# Editing a nanobody against PqqD

The target is the pyrroloquinoline quinone biosynthesis peptide chaperone PqqD from Acidobacteriota.

Target sequence: MVRARVAELTDASVPKFAAGCRWGGPTEAPVVLFPEGAIRVEGTGRVILELCDGHFSLAEIVQKLETQFILAPKGKISADVRTFLEQLHAKRIVDY

Starting nanobody, numbered sequentially along the chain: EVQLVESGGGLVQAGGSLRLSCVASGIDVETRMLAWYRQPPGNERDWVATITRFFTAYADSVKGRFTVSRDNAKNTLYLQMNSLEPEDTATYYCWDERSRIWGQGTLVTVSS

This is the structural model for those sequences.
Amino acid sequence: MVRARVAELTDASVPKFAAGCRWGGPTEAPVVLFPEGAIRVEGTGRVILELCDGHFSLAEIVQKLETQFILAPKGKISADVRTFLEQLHAKRIVDY
Amino acid sequence: EVQLVESGGGLVQAGGSLRLSCVASGIDVETRMLAWYRQPPGNERDWVATITRFFTAYADSVKGRFTVSRDNAKNTLYLQMNSLEPEDTATYYCWDERSRIWGQGTLVTVSS
């Protein structure tokens, strides 16, 4: 059985931590632990990852962030979230 | 066309420090997923560190000793290596995930 190594991210995708990945580190400066190492996220990355629990679609995550960051240029939040999740998927941190 | 040119390697004693540079052209380091890999003599390339606009990541073997960073104005990626050990001896390569281009590498030798 052959599985695709890269899933396409769509508005209906429901991202979640991949197997073997979890929050760790100090409460005030958390990191994501994964089998090969650890990731420190910048800016709003923590907020995005807290929503990656398998209960929110990409569209819902973007909508929540757009409510919080009303001054962002149109489309920027969606583009940044997509790029962020695709990069974490490439490191096998997030599945969708 | 994408080019990545590493520099800063050399001979250093255990416990020492080096800073490697990777000067990029054909891409903006600010927007890319860039990584350092290393290839110990006679072995395969191992992942060392990754930097994107959104996060940094480190292999367990270098966590706490190495720091990846970038200077967007100089279009340059850095690897600060502290507390070097002989097992850090390798050719260090810069890698751009999107273009899948490697640099030519810079040799780091850590002597005891």

Every structure and binding outcome here is a computational prediction, not a measurement.

## Round 1: T52N

With T52N, the nanobody is predicted to bind much less strongly. In the starting design, our first incumbent, Thr52 of CDR2 rests against the target's Gln87 and hydrogen-bonds to it. Asparagine can also form hydrogen bonds, but the variant has no reliable pose, so polarity alone appears insufficient.

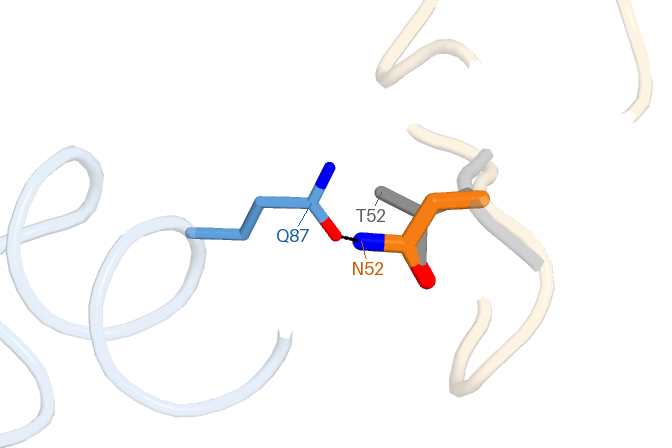
T52N beside the target's Gln87, with the old side chain in gray, the new one in orange and target residues in blue. Dashes in these pictures mark polar contacts in a single prediction; some don't hold up in repeat predictions, and the text doesn't count them.

## Round 2: A57W

I'd call A57W a big loser for predicted binding. Ala57, also in CDR2, puts its methyl group against the target's Ile39. Tryptophan is hydrophobic too, but vastly larger. No convincing complex emerges, perhaps because the ring cannot fit where the methyl sits.

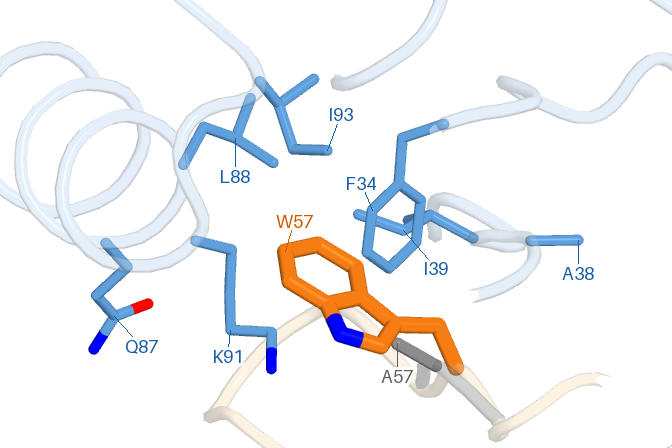
A57W laid onto the incumbent's pose, near target residues including Phe34, Ile39 and Lys91.

## Round 3: T52I

T52I strongly disfavors binding in the model. Isoleucine keeps threonine's branched shape but lacks the hydroxyl that can bond to the target's Gln87. The pose is again uncertain, so neither a polar nor a greasy replacement has preserved it.

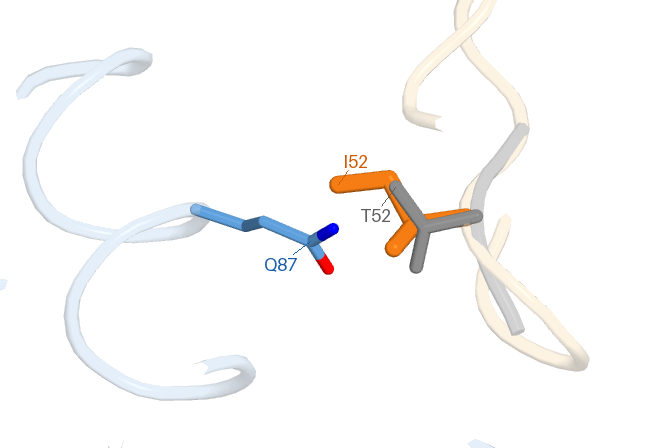
T52I laid onto the incumbent's pose, with the target's Gln87.

## Round 4: T56R + A57I

The T56R + A57I change seems to hurt predicted binding badly, leaving no dependable pose. The binder's Thr56 pairs backbone to backbone with Arg40, on a target strand. An arginine at 56 could repel Arg40, and isoleucine at 57 could crowd the target's Ile39, but the two effects cannot be separated.

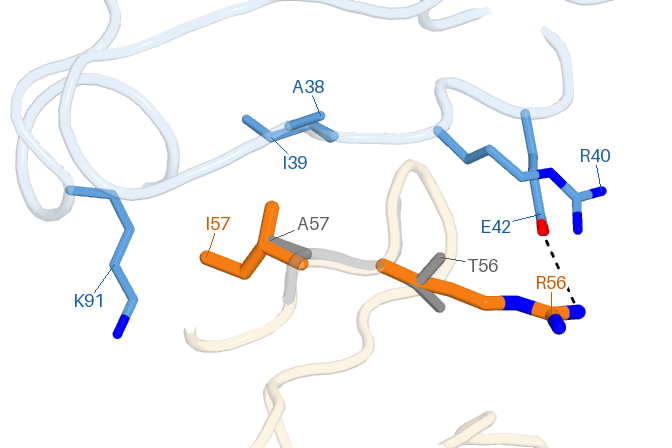
T56R + A57I, with target residues including Ala38, Ile39 and Arg40.

## Round 5: R53Y

The predicted effect of R53Y is that binding gets much weaker. Arg53 in CDR2 forms a salt bridge with the target's Asp80, while lying near the similarly charged Lys76. Tyrosine gives up both the attraction and the repulsion. The model cannot place this variant confidently, suggesting that the salt bridge is worth its cost.

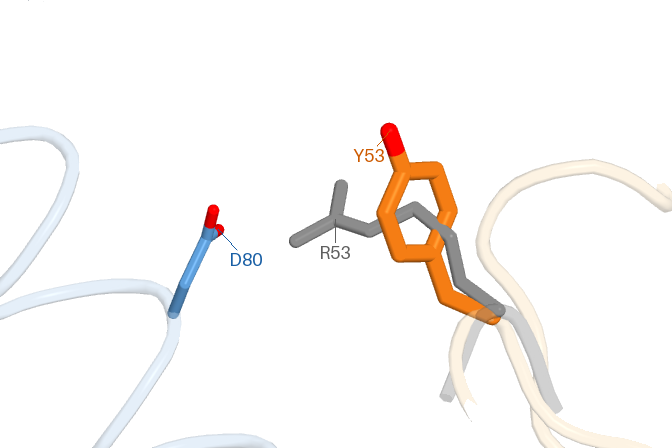
R53Y laid onto the incumbent's pose, with the target's Asp80.

## Round 6: M33L + F54V

Following M33L + F54V, predicted binding drops sharply and the pose becomes unreliable. Met33 in CDR1 lies against the target's Gln87 and Lys91. Phe54 in CDR2 contacts the target's Asp80, Thr83 and Phe84 and makes a backbone hydrogen bond with Glu42. Leucine is less flexible than methionine and valine covers less surface than phenylalanine, so either could be responsible.

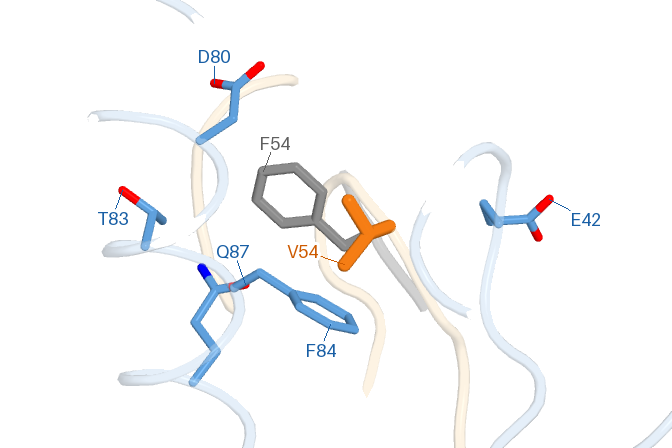
F54V laid onto the incumbent's pose, near target residues including Asp80, Thr83 and Phe84.

## Round 7: T50D + T52Y

Given T50D + T52Y, the nanobody is expected to bind far more weakly. Its Thr50, in CDR2, only grazes the target's Lys91. An aspartate could in principle pair with that lysine, but no trustworthy pose supports the idea. The large tyrosine at 52, next to the target's Gln87, may cancel any benefit.

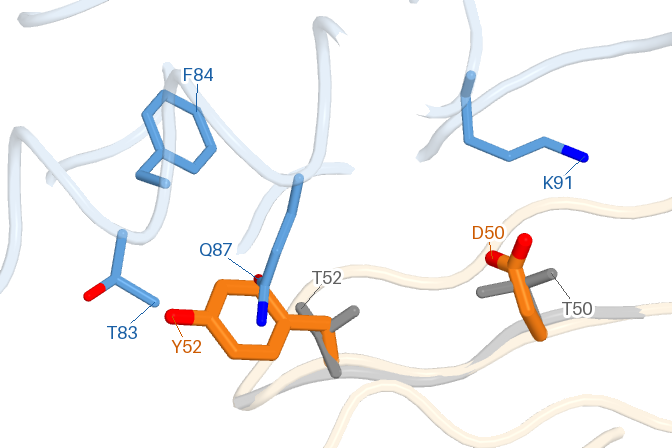
T50D + T52Y laid onto the incumbent's pose, with the target's Thr83, Phe84, Gln87 and Lys91.

## Round 8: T56D

I'd call T56D a heavy loss for modelled binding. Aspartate looks like a natural partner for the target's Arg40, yet no stable placement is found. The binder's Thr56 bonds to Arg40 through its backbone, and threonine suits an extended strand better than aspartate does, so backbone shape may matter more than charge here.

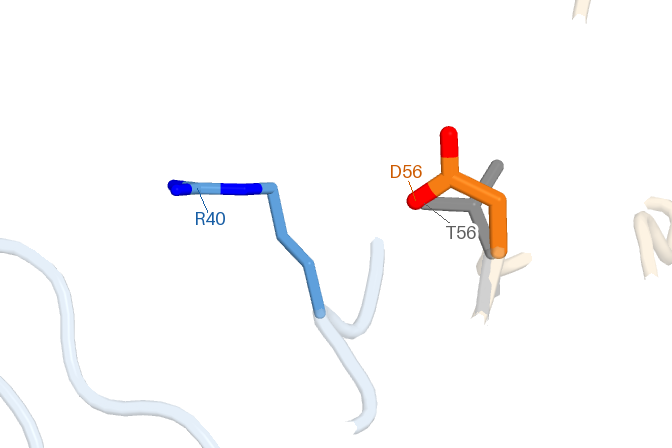
T56D laid onto the incumbent's pose, with the target's Arg40.

## Round 9: F55S

F55S is predicted to weigh heavily against binding. Phe55 in CDR2 nestles among the target's Ile39, Val41, Phe84, Gln87 and Leu88, a mostly hydrophobic patch spanning strand and helix. Small, polar serine cannot cover that surface, which plausibly explains why the pose is no longer credible.

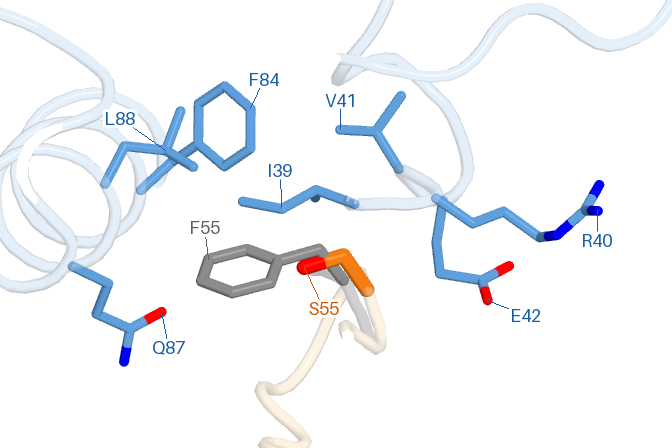
F55S laid onto the incumbent's pose, near target residues including Ile39, Val41, Phe84 and Leu88.

## Round 10: F54L

The F54L change seems to do serious harm to computed binding. Leucine keeps the binder's position 54 hydrophobic, yet the complex becomes uncertain. The flat face of a ring may be what fits against the target's Phe84 and its helical neighbors.

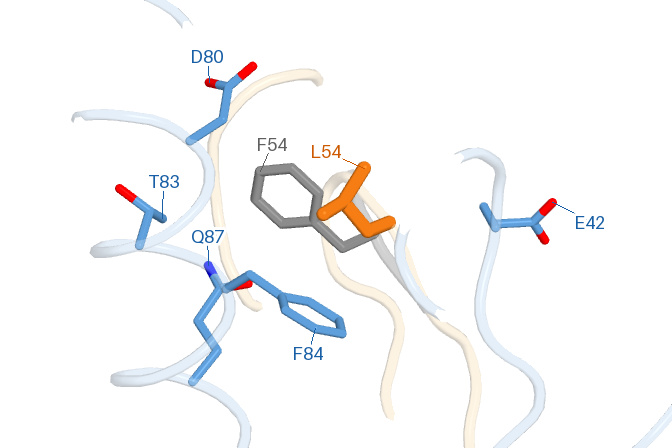
F54L laid onto the incumbent's pose, near target residues including Asp80, Thr83 and Phe84.

## Round 11: F54Q

F54Q is expected to make binding much weaker. Glutamine could offer hydrogen bonds near the target's Asp80 and Thr83, but it is a poor partner for Phe84. With no well-defined pose, it appears that polar reach cannot replace the ring's packing.

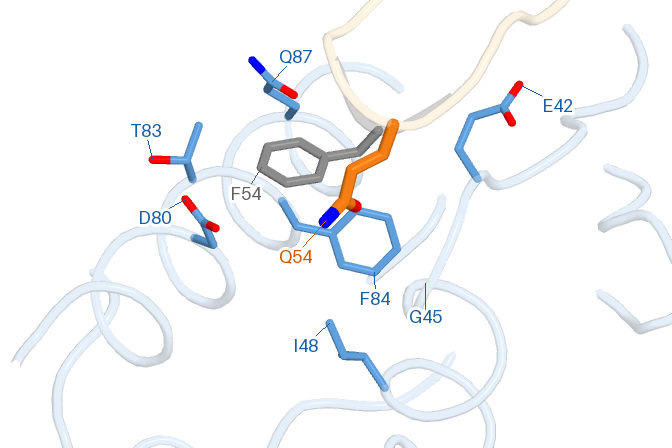
F54Q laid onto the incumbent's pose, near target residues including Glu42, Asp80 and Phe84.

## Round 12: F54I + Y58Q

After F54I + Y58Q, modelled binding is greatly reduced, with no settled pose. Tyr58 in CDR2 bonds to the target's Ala38 through its backbone, which glutamine could also do. Earlier rounds make the missing ring at 54 the likelier cause, although this pair cannot establish that.

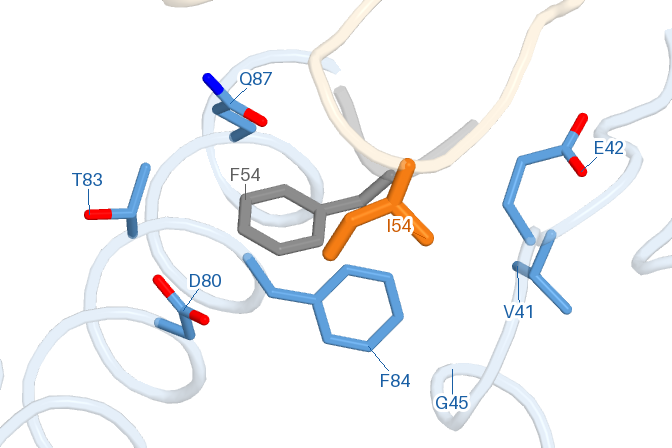
F54I laid onto the incumbent's pose, near target residues including Glu42, Thr83 and Phe84.

## Round 13: R53V + F55Y

If the incumbent takes R53V + F55Y, it is predicted to bind much less strongly. Valine cannot form the salt bridge to the target's Asp80, and tyrosine brings a hydroxyl to the hydrophobic patch around Ile39 and Leu88. Either might account for the lack of a reliable pose.

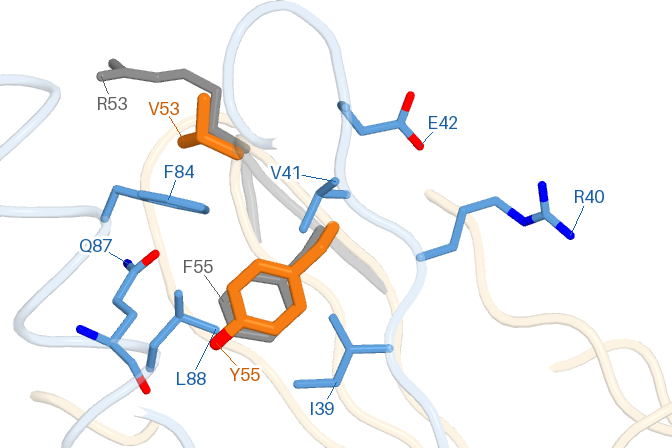
R53V + F55Y laid onto the incumbent's pose, near target residues including Ile39, Phe84 and Leu88.

## Round 14: T52G + A59R

I'd call T52G + A59R a big winner for predicted binding, and it becomes the incumbent. Gly52 gives up the hydrogen bond to the target's Gln87 and only skims that residue. Arg59 in CDR2, like the alanine before it, hardly reaches the target's Glu36 and Gly37.

The visible gains lie elsewhere. Thr31 in CDR1 makes a backbone hydrogen bond to Gln87, the binder's Thr50 settles against Lys91, and its Arg53 takes over from Phe54 in packing against Thr83. Glycine may let the loops reseat, while arginine may complement the acidic Glu36 from a distance. Neither substitution can claim the credit alone.

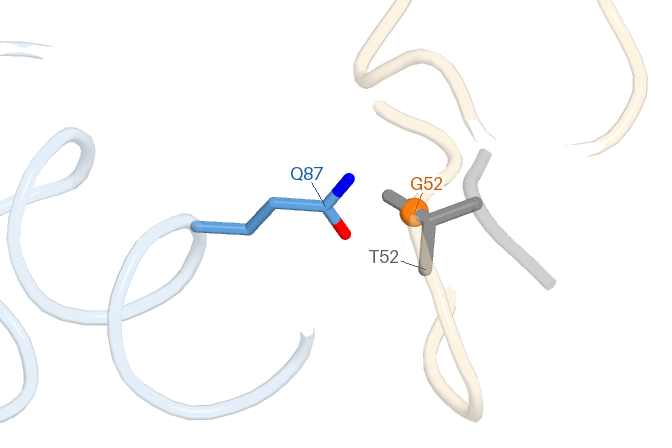
T52G, with the target's Gln87.

## Round 15: G52A

G52A strongly disfavors predicted binding. Adding just a methyl group beside the target's Gln87 leaves no dependable pose, even with the binder's Arg59 retained. Glycine therefore seems important to this incumbent, perhaps for its backbone freedom. Size alone is an incomplete explanation, since the starting design accommodates threonine.

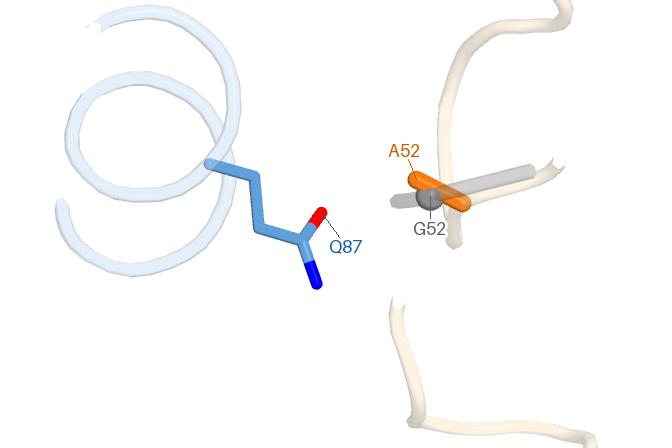
G52A, with the target's Gln87.

## Round 16: Y58R

The Y58R change seems to help, clearly improving predicted binding, and it joins T52G + A59R in the incumbent. The binder's Arg58 keeps the backbone hydrogen bond that tyrosine made with the target's Ala38. No new contact accounts for the gain, but the aromatic ring is evidently dispensable here.

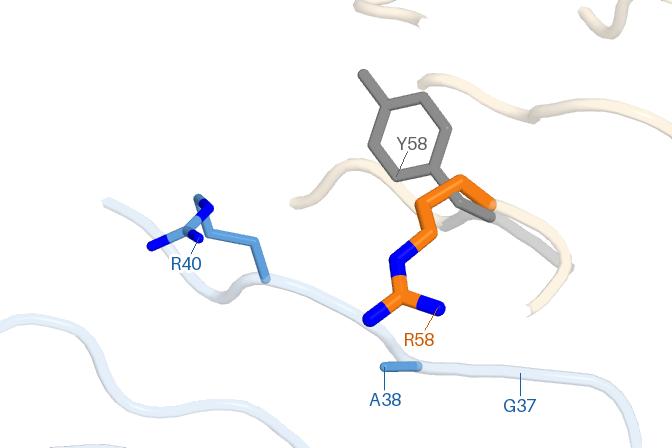
Y58R, with the target's Gly37, Ala38 and Arg40.

## Round 17: F55W + R58E

The predicted effect of F55W + R58E is that binding gets weaker, so the incumbent stays. Trp55 keeps the phenylalanine's packing against the target's Ile39, Phe84, Gln87 and Leu88, reaches Lys91, and hydrogen-bonds to Gln87. Glu58 gains a salt bridge with the target's Arg40, and the binder's Ala57 now touches Phe34.

Against that, the backbone bond to the target's Ala38 disappears, the binder's Thr50 leaves Lys91, and its Phe54 leaves Ile48. The new contacts may come at the price of a shifted loop, though we cannot tell which substitution shifts it.

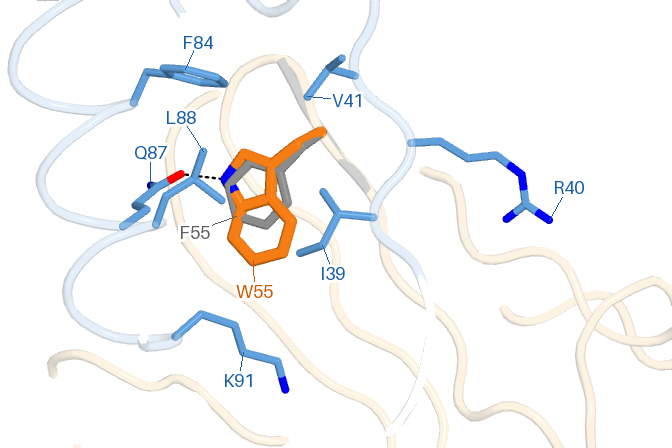
F55W, with target residues including Ile39, Phe84, Gln87, Leu88 and Lys91.

## Round 18: T50W + G52Q

Following T50W + G52Q, computed binding is much reduced, and the incumbent holds. Trp50 keeps contact with the target's Lys91 and adds Phe34, while Gln52 hydrogen-bonds to Gln87. The binder's Phe55 also reaches Val41, and its Glu97 forms a salt bridge with Lys91.

However, the binder's Thr31 and Arg53 both lose their backbone hydrogen bonds to Gln87, and Arg53 comes away from Thr83. The added bulk, from either substitution or both, may undo the fit against the target's helix.

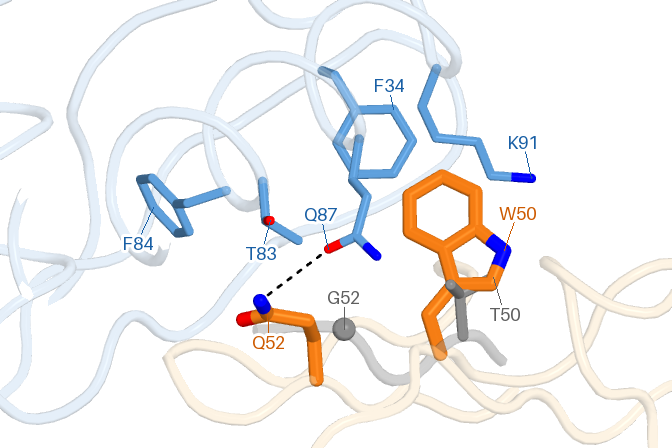
T50W + G52Q, with the target's Phe34, Thr83, Phe84, Gln87 and Lys91.

## The final design

The best design, from round 16, carries T52G + Y58R + A59R. It is predicted to bind far better than the start, with a confidently modelled interface.

Final sequence: EVQLVESGGGLVQAGGSLRLSCVASGIDVETRMLAWYRQPPGNERDWVATIGRFFTARRDSVKGRFTVSRDNAKNTLYLQMNSLEPEDTATYYCWDERSRIWGQGTLVTVSS

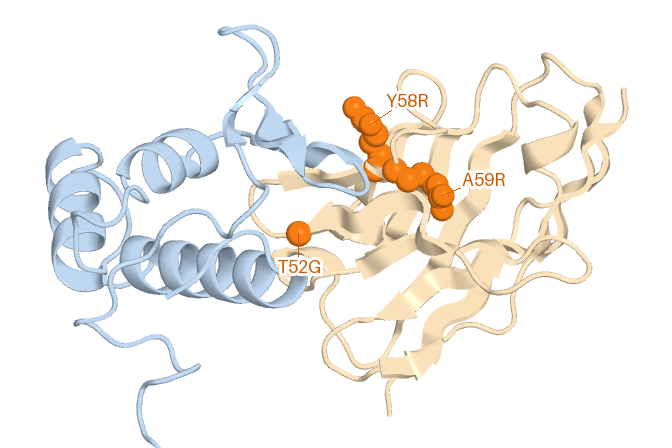
The whole final complex, with the target in pale blue, the binder in pale orange and side chains that differ from the start as orange spheres.

## What this target wants from a binder

The predictions favor an interface led by CDR2, with backbone hydrogen bonds from binder positions 54, 56, 58 and framework position 60 to the target's Glu42, Arg40, Ala38 and Glu36, respectively. Along this stretch they prefer threonine at 56, a small alanine at 57 against Ile39, and arginine at 58.

They also favor phenylalanine at both 54 and 55. The binder's Phe54 lies against the target's Thr44, Gly45, Ile48, Asp80 and Phe84, while its Phe55 covers Ile39, Phe84, Gln87 and Leu88. Framework Trp47, never varied, adds packing against the target's Phe34, Glu36 and Lys91.

Facing the target's helix, the preferred binder has Arg53 to pair with Asp80, Met33 against Gln87 and Thr50 against Lys91. Glycine at 52, introduced together with Arg59, goes with an arrangement in which Thr31 and Arg53 make backbone hydrogen bonds to Gln87.

The predictions argue against losing either phenylalanine ring, removing the charge at 53, placing aspartate at 56, adding bulk at 57 or replacing Gly52. An extra salt bridge or hydrogen bond appears to be a poor trade when existing backbone bonds and packing are lost along the way.